User: The target is a Tc1-like transposase DDE domain-containing protein from Lactobacillales: MVSEQSLLDLNIPRRQTLRQLRRLKIKSTFDTLSKRFKEEGSYNKVRLMYQDEAGFVRISKMSSCWAPKGVRPSIHSHYMREYSYCYGAINAHTGDSFFLIAGGCNTEWTNEFLWQVSQAYPDDYILLVMDNAIWYKSSTLEIPSNIELAFIPPYTPEMNPIEQVWKEIRKRGFKNKDFQTLEAVIDKLQEVIQGLEKSVLKSIVC

The starting design is a 77-residue minibinder: MSEIIKVLKEAFKKQGRKSKIKSATLNEEQAKEFKKARKELKKMGIKTHGYNDLNEPGTYIATVEFKSKEALKKFLS

Here is the predicted structure of the unmutated complex.
Amino acid sequence: MVSEQSLLDLNIPRRQTLRQLRRLKIKSTFDTLSKRFKEEGSYNKVRLMYQDEAGFVRISKMSSCWAPKGVRPSIHSHYMREYSYCYGAINAHTGDSFFLIAGGCNTEWTNEFLWQVSQAYPDDYILLVMDNAIWYKSSTLEIPSNIELAFIPPYTPEMNPIEQVWKEIRKRGFKNKDFQTLEAVIDKLQEVIQGLEKSVLKSIVC
Amino acid sequence: MSEIIKVLKEAFKKQGRKSKIKSATLNEEQAKEFKKARKELKKMGIKTHGYNDLNEPGTYIATVEFKSKEALKKFLS
Repeated sequence: MVSEQSLLDLNIPRRQTLRQLRRLKIKSTFDTLSKRFKEEGSYNKVRLMYQDEAGFVRISKMSSCWAPKGVRPSIHSHYMREYSYCYGAINAHTGDSFFLIAGGCNTEWTNEFLWQVSQAYPDDYILLVMDNAIWYKSSTLEIPSNIELAFIPPYTPEMNPIEQVWKEIRKRGFKNKDFQTLEAVIDKLQEVIQGLEKSVLKSIVC
Repeated sequence: MSEIIKVLKEAFKKQGRKSKIKSATLNEEQAKEFKKARKELKKMGIKTHGYNDLNEPGTYIATVEFKSKEALKKFLS
């Protein structure tokens, strides 16, 4: 069987098939690194983490252009669109998580997140899995020496357990809520994240 | 120059990174000083961001964003 040509001849990688191949590659990389660093002793362990970003909007509706004729819309329902952002990484084996509340979502904030994660686990080698859709275009990405990146296919959020963390955060603090300021959004993010039980996070990855 | 600005300068020099976004972990007293200094930092071209540490209770994460590499260079000089 010509495996590469057979895949090309079949021509449509199924979304499920691409996910399975990528999971196998990530697992193989993790196992290889774990064996290597256990023998070398240069790191305590390899830490497998899944990374993502989420935006948290101050006002959930964009309704200013949809106001009925002669009706003044509610001020809190169409007033402004402002975001606070959260970067997060979750350990795929333990649910241990690291978060950064960010003022933006760009390469410079990503560099800061990567640096903080590196500093949070200085004795571990981190295999950090992320969505590769956006940052192929960035020449200024700075990867710490104890972090290695791996990628999931674009538009496959079901492969990333941190998506369930974002869902839980929104459920606890953001369902049907508008905020007077971005500072209030940050305060709520901080409150909800600090209240996430370790058992809940562990259940998400297990 | 306030003492919190000296603390931030030392922390950022120690990091040695060229990133325009930098963070420092502060204790409660330093966090109060950071919040007071945000207007002064803004006048220096530095946008500020901060929250209680999500990973270590009792500490504060002070994050600054420099508007330019020139502003970063001046801050560290």

Where do they meet?

Reply: The binder covers a target strand, S97 to A102, and helical residues including E108, W109, E112, W115, Q116, I186 and Q190. Residues numbered 77 or lower here are the binder's; higher ones are the target's. All structures and binding changes are computed, not measured. Each trial is compared with the template, the best design so far.

User: The first trial is S19L/R38T. S19 grazes the target's E108 and E142, and R38 grazes E183. Is the variant predicted to bind less well?

Reply: Yes, less well. L19 rests against E142, and T38 has no lasting contact. Both swaps may suit these acidic neighbours poorly, but their effects can't be separated.

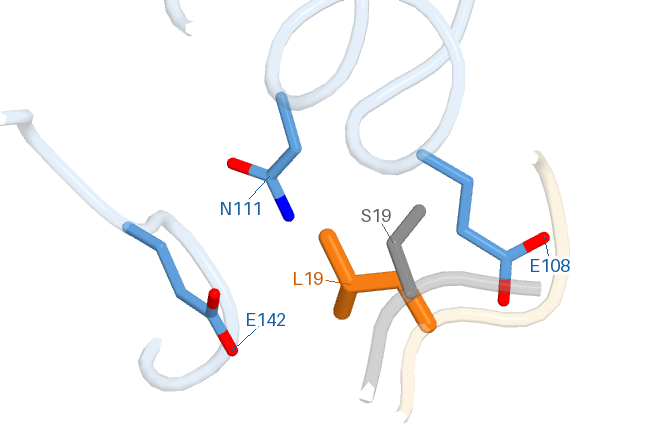
S19L near target E108, N111 and E142, with the old side chain gray, the new one orange and target residues blue. The close-ups each come from a single predicted structure, whose polar contacts are dashed; the discussion ignores those that don't recur across predictions.

User: I21, on the binder's first strand, lies against E108, W109 and E112. Does I21H cost any predicted binding?

Reply: Yes, binding is lost. H21 no longer reaches E112, and the binder's H49 loses hold of I101 and A102. A polar ring probably fits here less well than an aliphatic group.

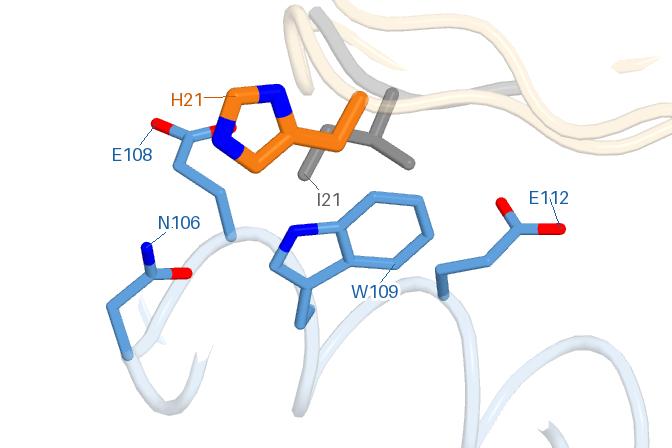
I21H with target E108, W109 and E112.

User: S23, on that strand, hydrogen-bonds to E112 and Q116. Explain what S23Q does.

Reply: It leaves predicted binding about unchanged. Q23 keeps only the Q116 bond, while the binder's R17 gains a salt bridge to E142. Gains and losses may balance.

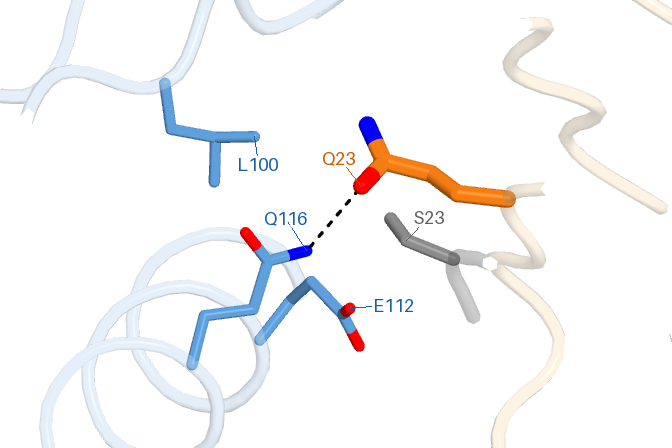
S23Q with target L100, E112 and Q116.

User: Q15, in the first helix, touches W115, and S23 has its two polar partners. Does Q15R/S23T improve predicted affinity?

Reply: No, it drops. T23 keeps both partners. R15 pairs with E112 and touches W115, but R17 loses those same contacts, and H49 loses its bond to the I101 backbone. The arginines may compete, though neither swap is isolated.

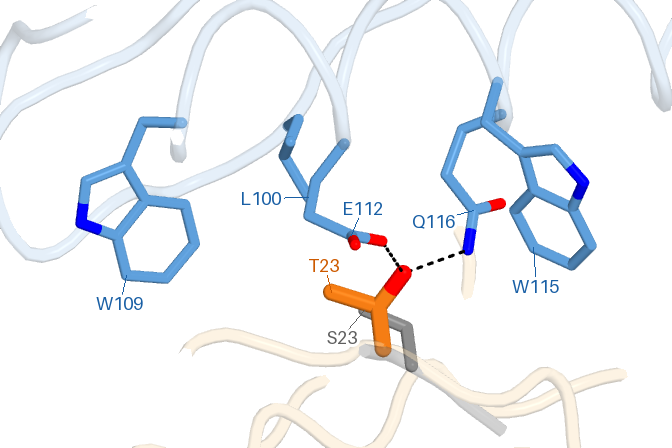
S23T with target E112, W115 and Q116.

User: G50 and I61, on the second and third strands, only brush I186 and Q116, respectively. Does the model have G50K/I61F binding less well?

Reply: No, about as well. F61 nestles among F98, W115, Q116 and Q119, while K50 makes little contact. The binder shifts and S23 loses its Q116 bond, perhaps cancelling the aromatic gain.

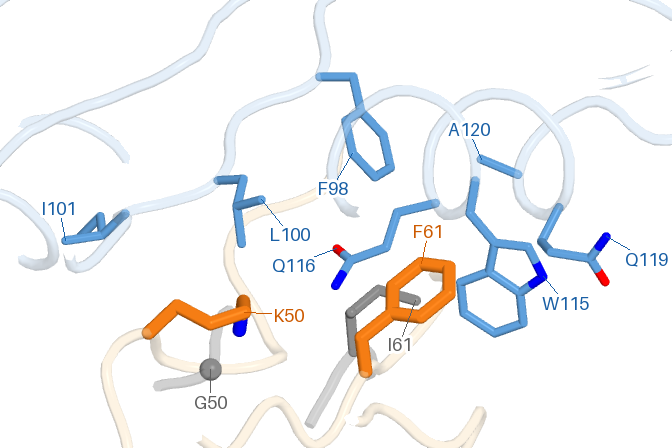
G50K/I61F near target F98, I101, W115 and Q116, with the old binder laid onto the new pose.

User: Back to I21, against E108, W109 and E112. Is I21V expected to cost anything?

Reply: No, it gains predicted binding, and I21V becomes the template. Valine touches the same three residues with one carbon fewer. It may fit more comfortably, but the contacts don't explain the gain.

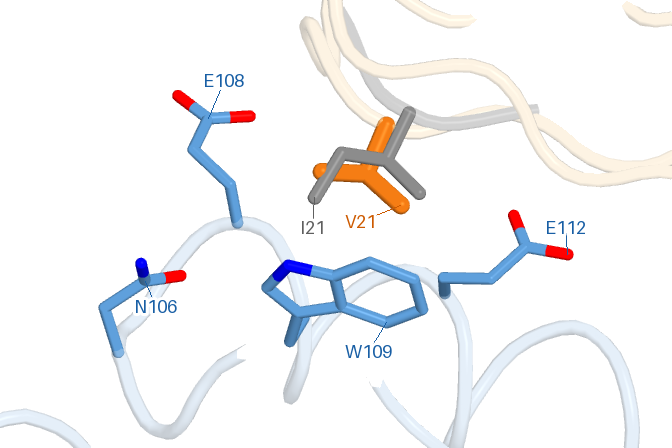
I21V with target E108, W109 and E112.

User: V21 now holds that spot, and loop residue K20 touches E108 and bonds to it through the backbone. What does K20Y/V21A do?

Reply: Predicted binding stays about level. Y20 keeps both contacts, as a backbone bond needs no particular side chain. A21 falls short of E112, which new R17 links to N111 and E142 may offset.

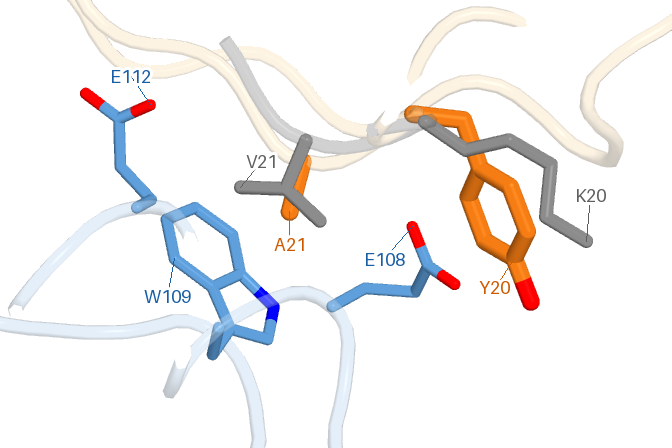
K20Y/V21A with target E108, W109 and E112.

User: Y51, on the second strand, lies along L100 and I101 and hydrogen-bonds to the I101 backbone. E65, on the third, skims W109. Does Y51W/E65L raise computed affinity?

Reply: No, it is roughly steady. The binder shifts, W51 moves over to Q190, and L65 settles against W109. Salt bridges from R38 to D187 and K42 to E183 may compensate for leaving I101.

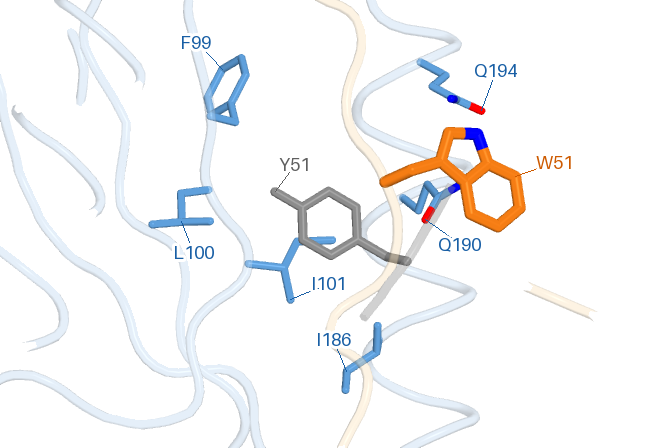
Y51W with target L100, I101 and Q190.

User: Take Y51W alone, replacing that tyrosine at L100 and I101. Is it predicted to bind less well?

Reply: Yes, less well. W51 again trades the target strand for Q190, and H49 also loses its I101 bond. The larger ring seems unsuited to tyrosine's place, which suggests E65L made up for it in the pair.

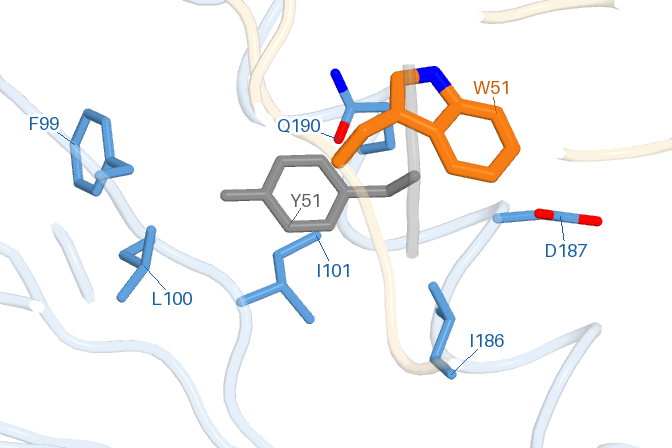
Y51W with target L100, I101 and Q190.

User: In the template, S19 hydrogen-bonds to E108. H49, on the second strand, bonds to the I101 backbone and touches I101, A102, W109 and I186. Does S19L/H49W carry a predicted cost?

Reply: Yes, a large one. L19 touches E108, N111 and E142 without hydrogen bonds, and W49 reaches G103 but leaves I101. Losing polar anchors in two places probably hurts, though each swap's share is unknown.

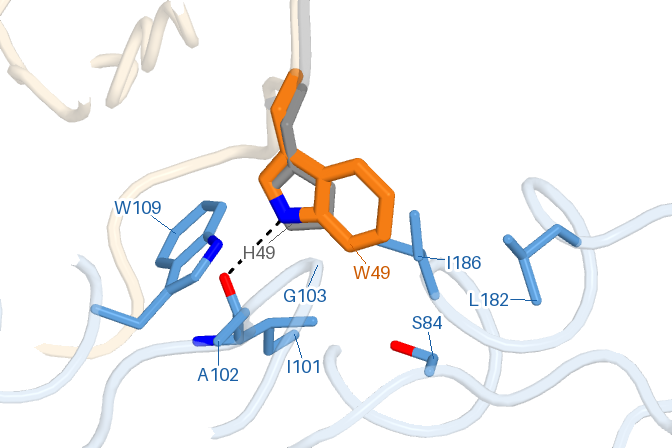
H49W with target I101, A102, G103, W109 and I186.

User: S23 bonds to E112 through both backbone and side chain, and also to Q116. Explain the effect of S23D.

Reply: It impairs predicted binding. D23 finds a hydrogen bond to W115 but gives up serine's partners. Its negative charge sits close to E112, so repulsion is a likely contributor.

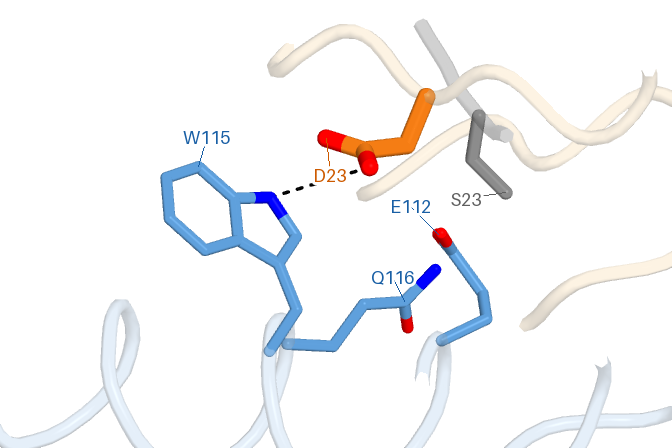
S23D with target E112, W115 and Q116.

User: G50 has only a glancing contact with I186. Does G50W improve modelled affinity?

Reply: No, it falls. W50 reaches I101, but the binder shifts, H49 loses that residue, and N52 no longer rests against Q190. The bulky ring seems to displace more useful contacts.

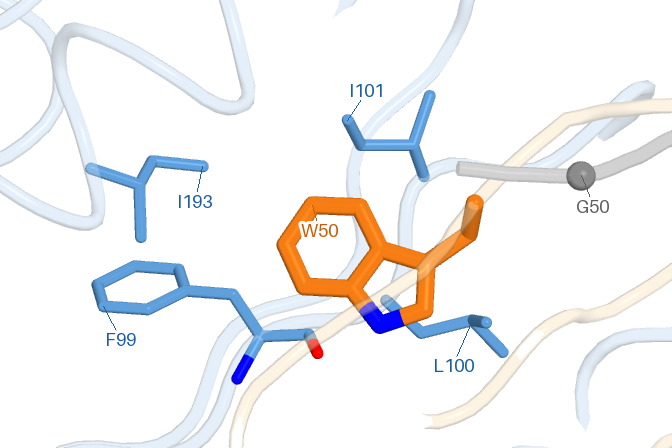
G50W with target F99, L100, I101 and I193.

User: Y51 holds L100 and I101, and loop residue D53 makes a backbone bond to Q194. Is Y51H/D53N predicted to bind less well?

Reply: No, it binds better in the model and joins I21V in the template. H51 keeps tyrosine's contacts, including the I101 bond. N53 hardly meets Q194, but L54 now does, and N55 regains a bond to the F99 backbone that was lost with I21V. The smaller ring or the removed charge may help this stretch settle; neither is tested alone.

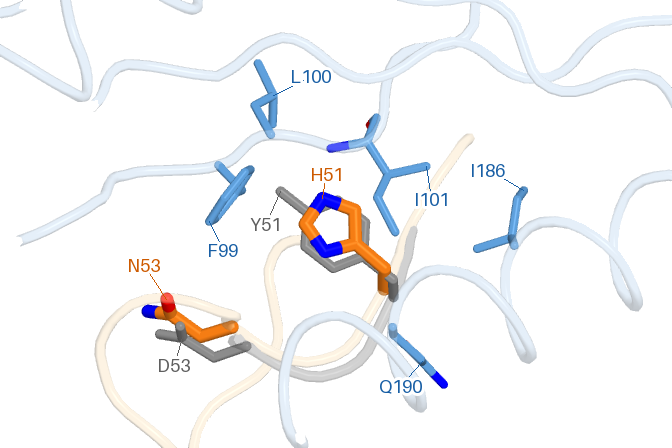
Y51H/D53N with target F99, L100, I101 and Q190.

User: Loop residue N55 touches F98 and bonds to the F99 backbone, while S23 still links E112 and Q116. Does S23V/N55F cost predicted binding?

Reply: Yes, a great deal. V23 keeps only the backbone bond to E112, and F55 touches F98, A120 and Y121 without bonding to F99. Added hydrophobic contact apparently can't replace the lost hydrogen bonds, though either swap could dominate.

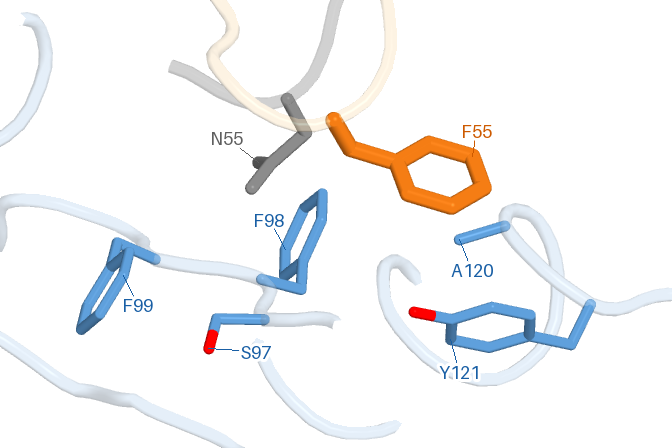
N55F with target F98, F99, A120 and Y121.

User: What about S23N alone, replacing the serine between E112 and Q116?

Reply: It sharply impairs predicted binding. N23 keeps a hydrogen bond to E112 but loses the backbone bond and Q116. Since glutamine reached Q116 and was tolerated on an earlier template, geometry probably matters more than size alone.

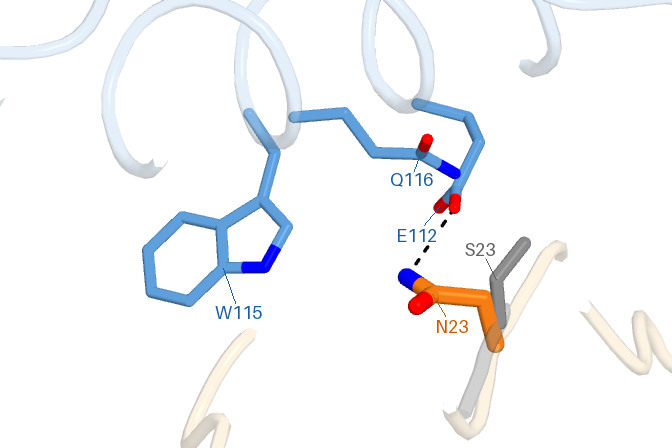
S23N with target E112, W115 and Q116.

User: Loop residue R17 forms a salt bridge with E112 and leans on W115, and K20 contacts E108. Does R17F/K20M improve predicted affinity?

Reply: No, it drops. M20 preserves lysine's contacts, while F17 touches W115 and E142 but cannot form the salt bridge. Removing two positive charges beside several glutamates is a plausible cause.

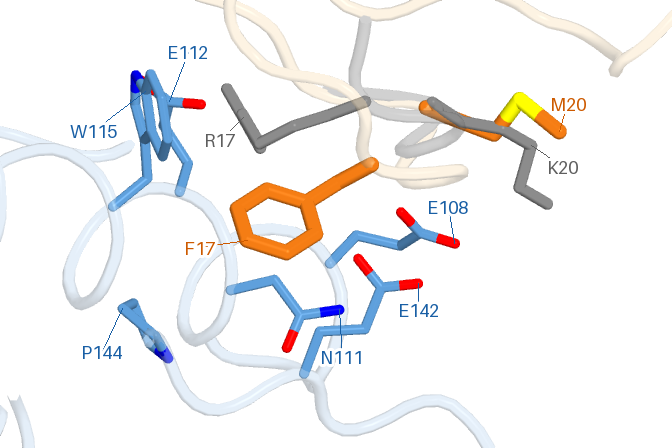
R17F/K20M with target E108, E112, W115 and E142.

User: Which design is best overall?

Reply: I21V/Y51H/D53N, which has a confidently modelled interface and is predicted to bind better than the start: MSEIIKVLKEAFKKQGRKSKVKSATLNEEQAKEFKKARKELKKMGIKTHGHNNLNEPGTYIATVEFKSKEALKKFLS

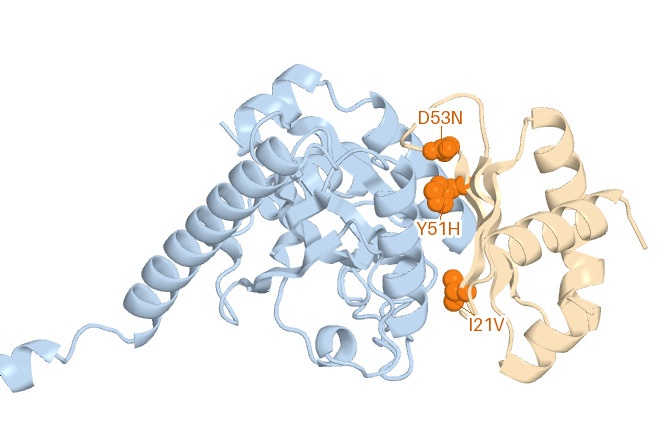
The whole final complex, with the target pale blue, the binder pale orange and side chains differing from the start as orange spheres.

User: What does this target want from a binder?

Reply: Along the target strand, the predictions favor side chains that hydrogen-bond to its backbone: histidines at binder positions 49 and 51 for I101, and asparagine at 55 for F99. Beside them, N52 holds Q190, and L54 supplies hydrophobic contact with F99, I101 and I193, although neither was varied.

On the helix running from E108 to Q116, they favor a compact aliphatic residue at 21 against W109, serine at 23 linking E112 and Q116, serine at 19 for E108, and arginine at 17 by E112 and W115. The evidence for 17, 19, 49 and 55 comes only from paired swaps.

They disfavor tryptophan at 49 to 51, histidine at 21, aspartate or asparagine at 23, and trading hydrogen bonds or salt bridges for hydrophobic bulk.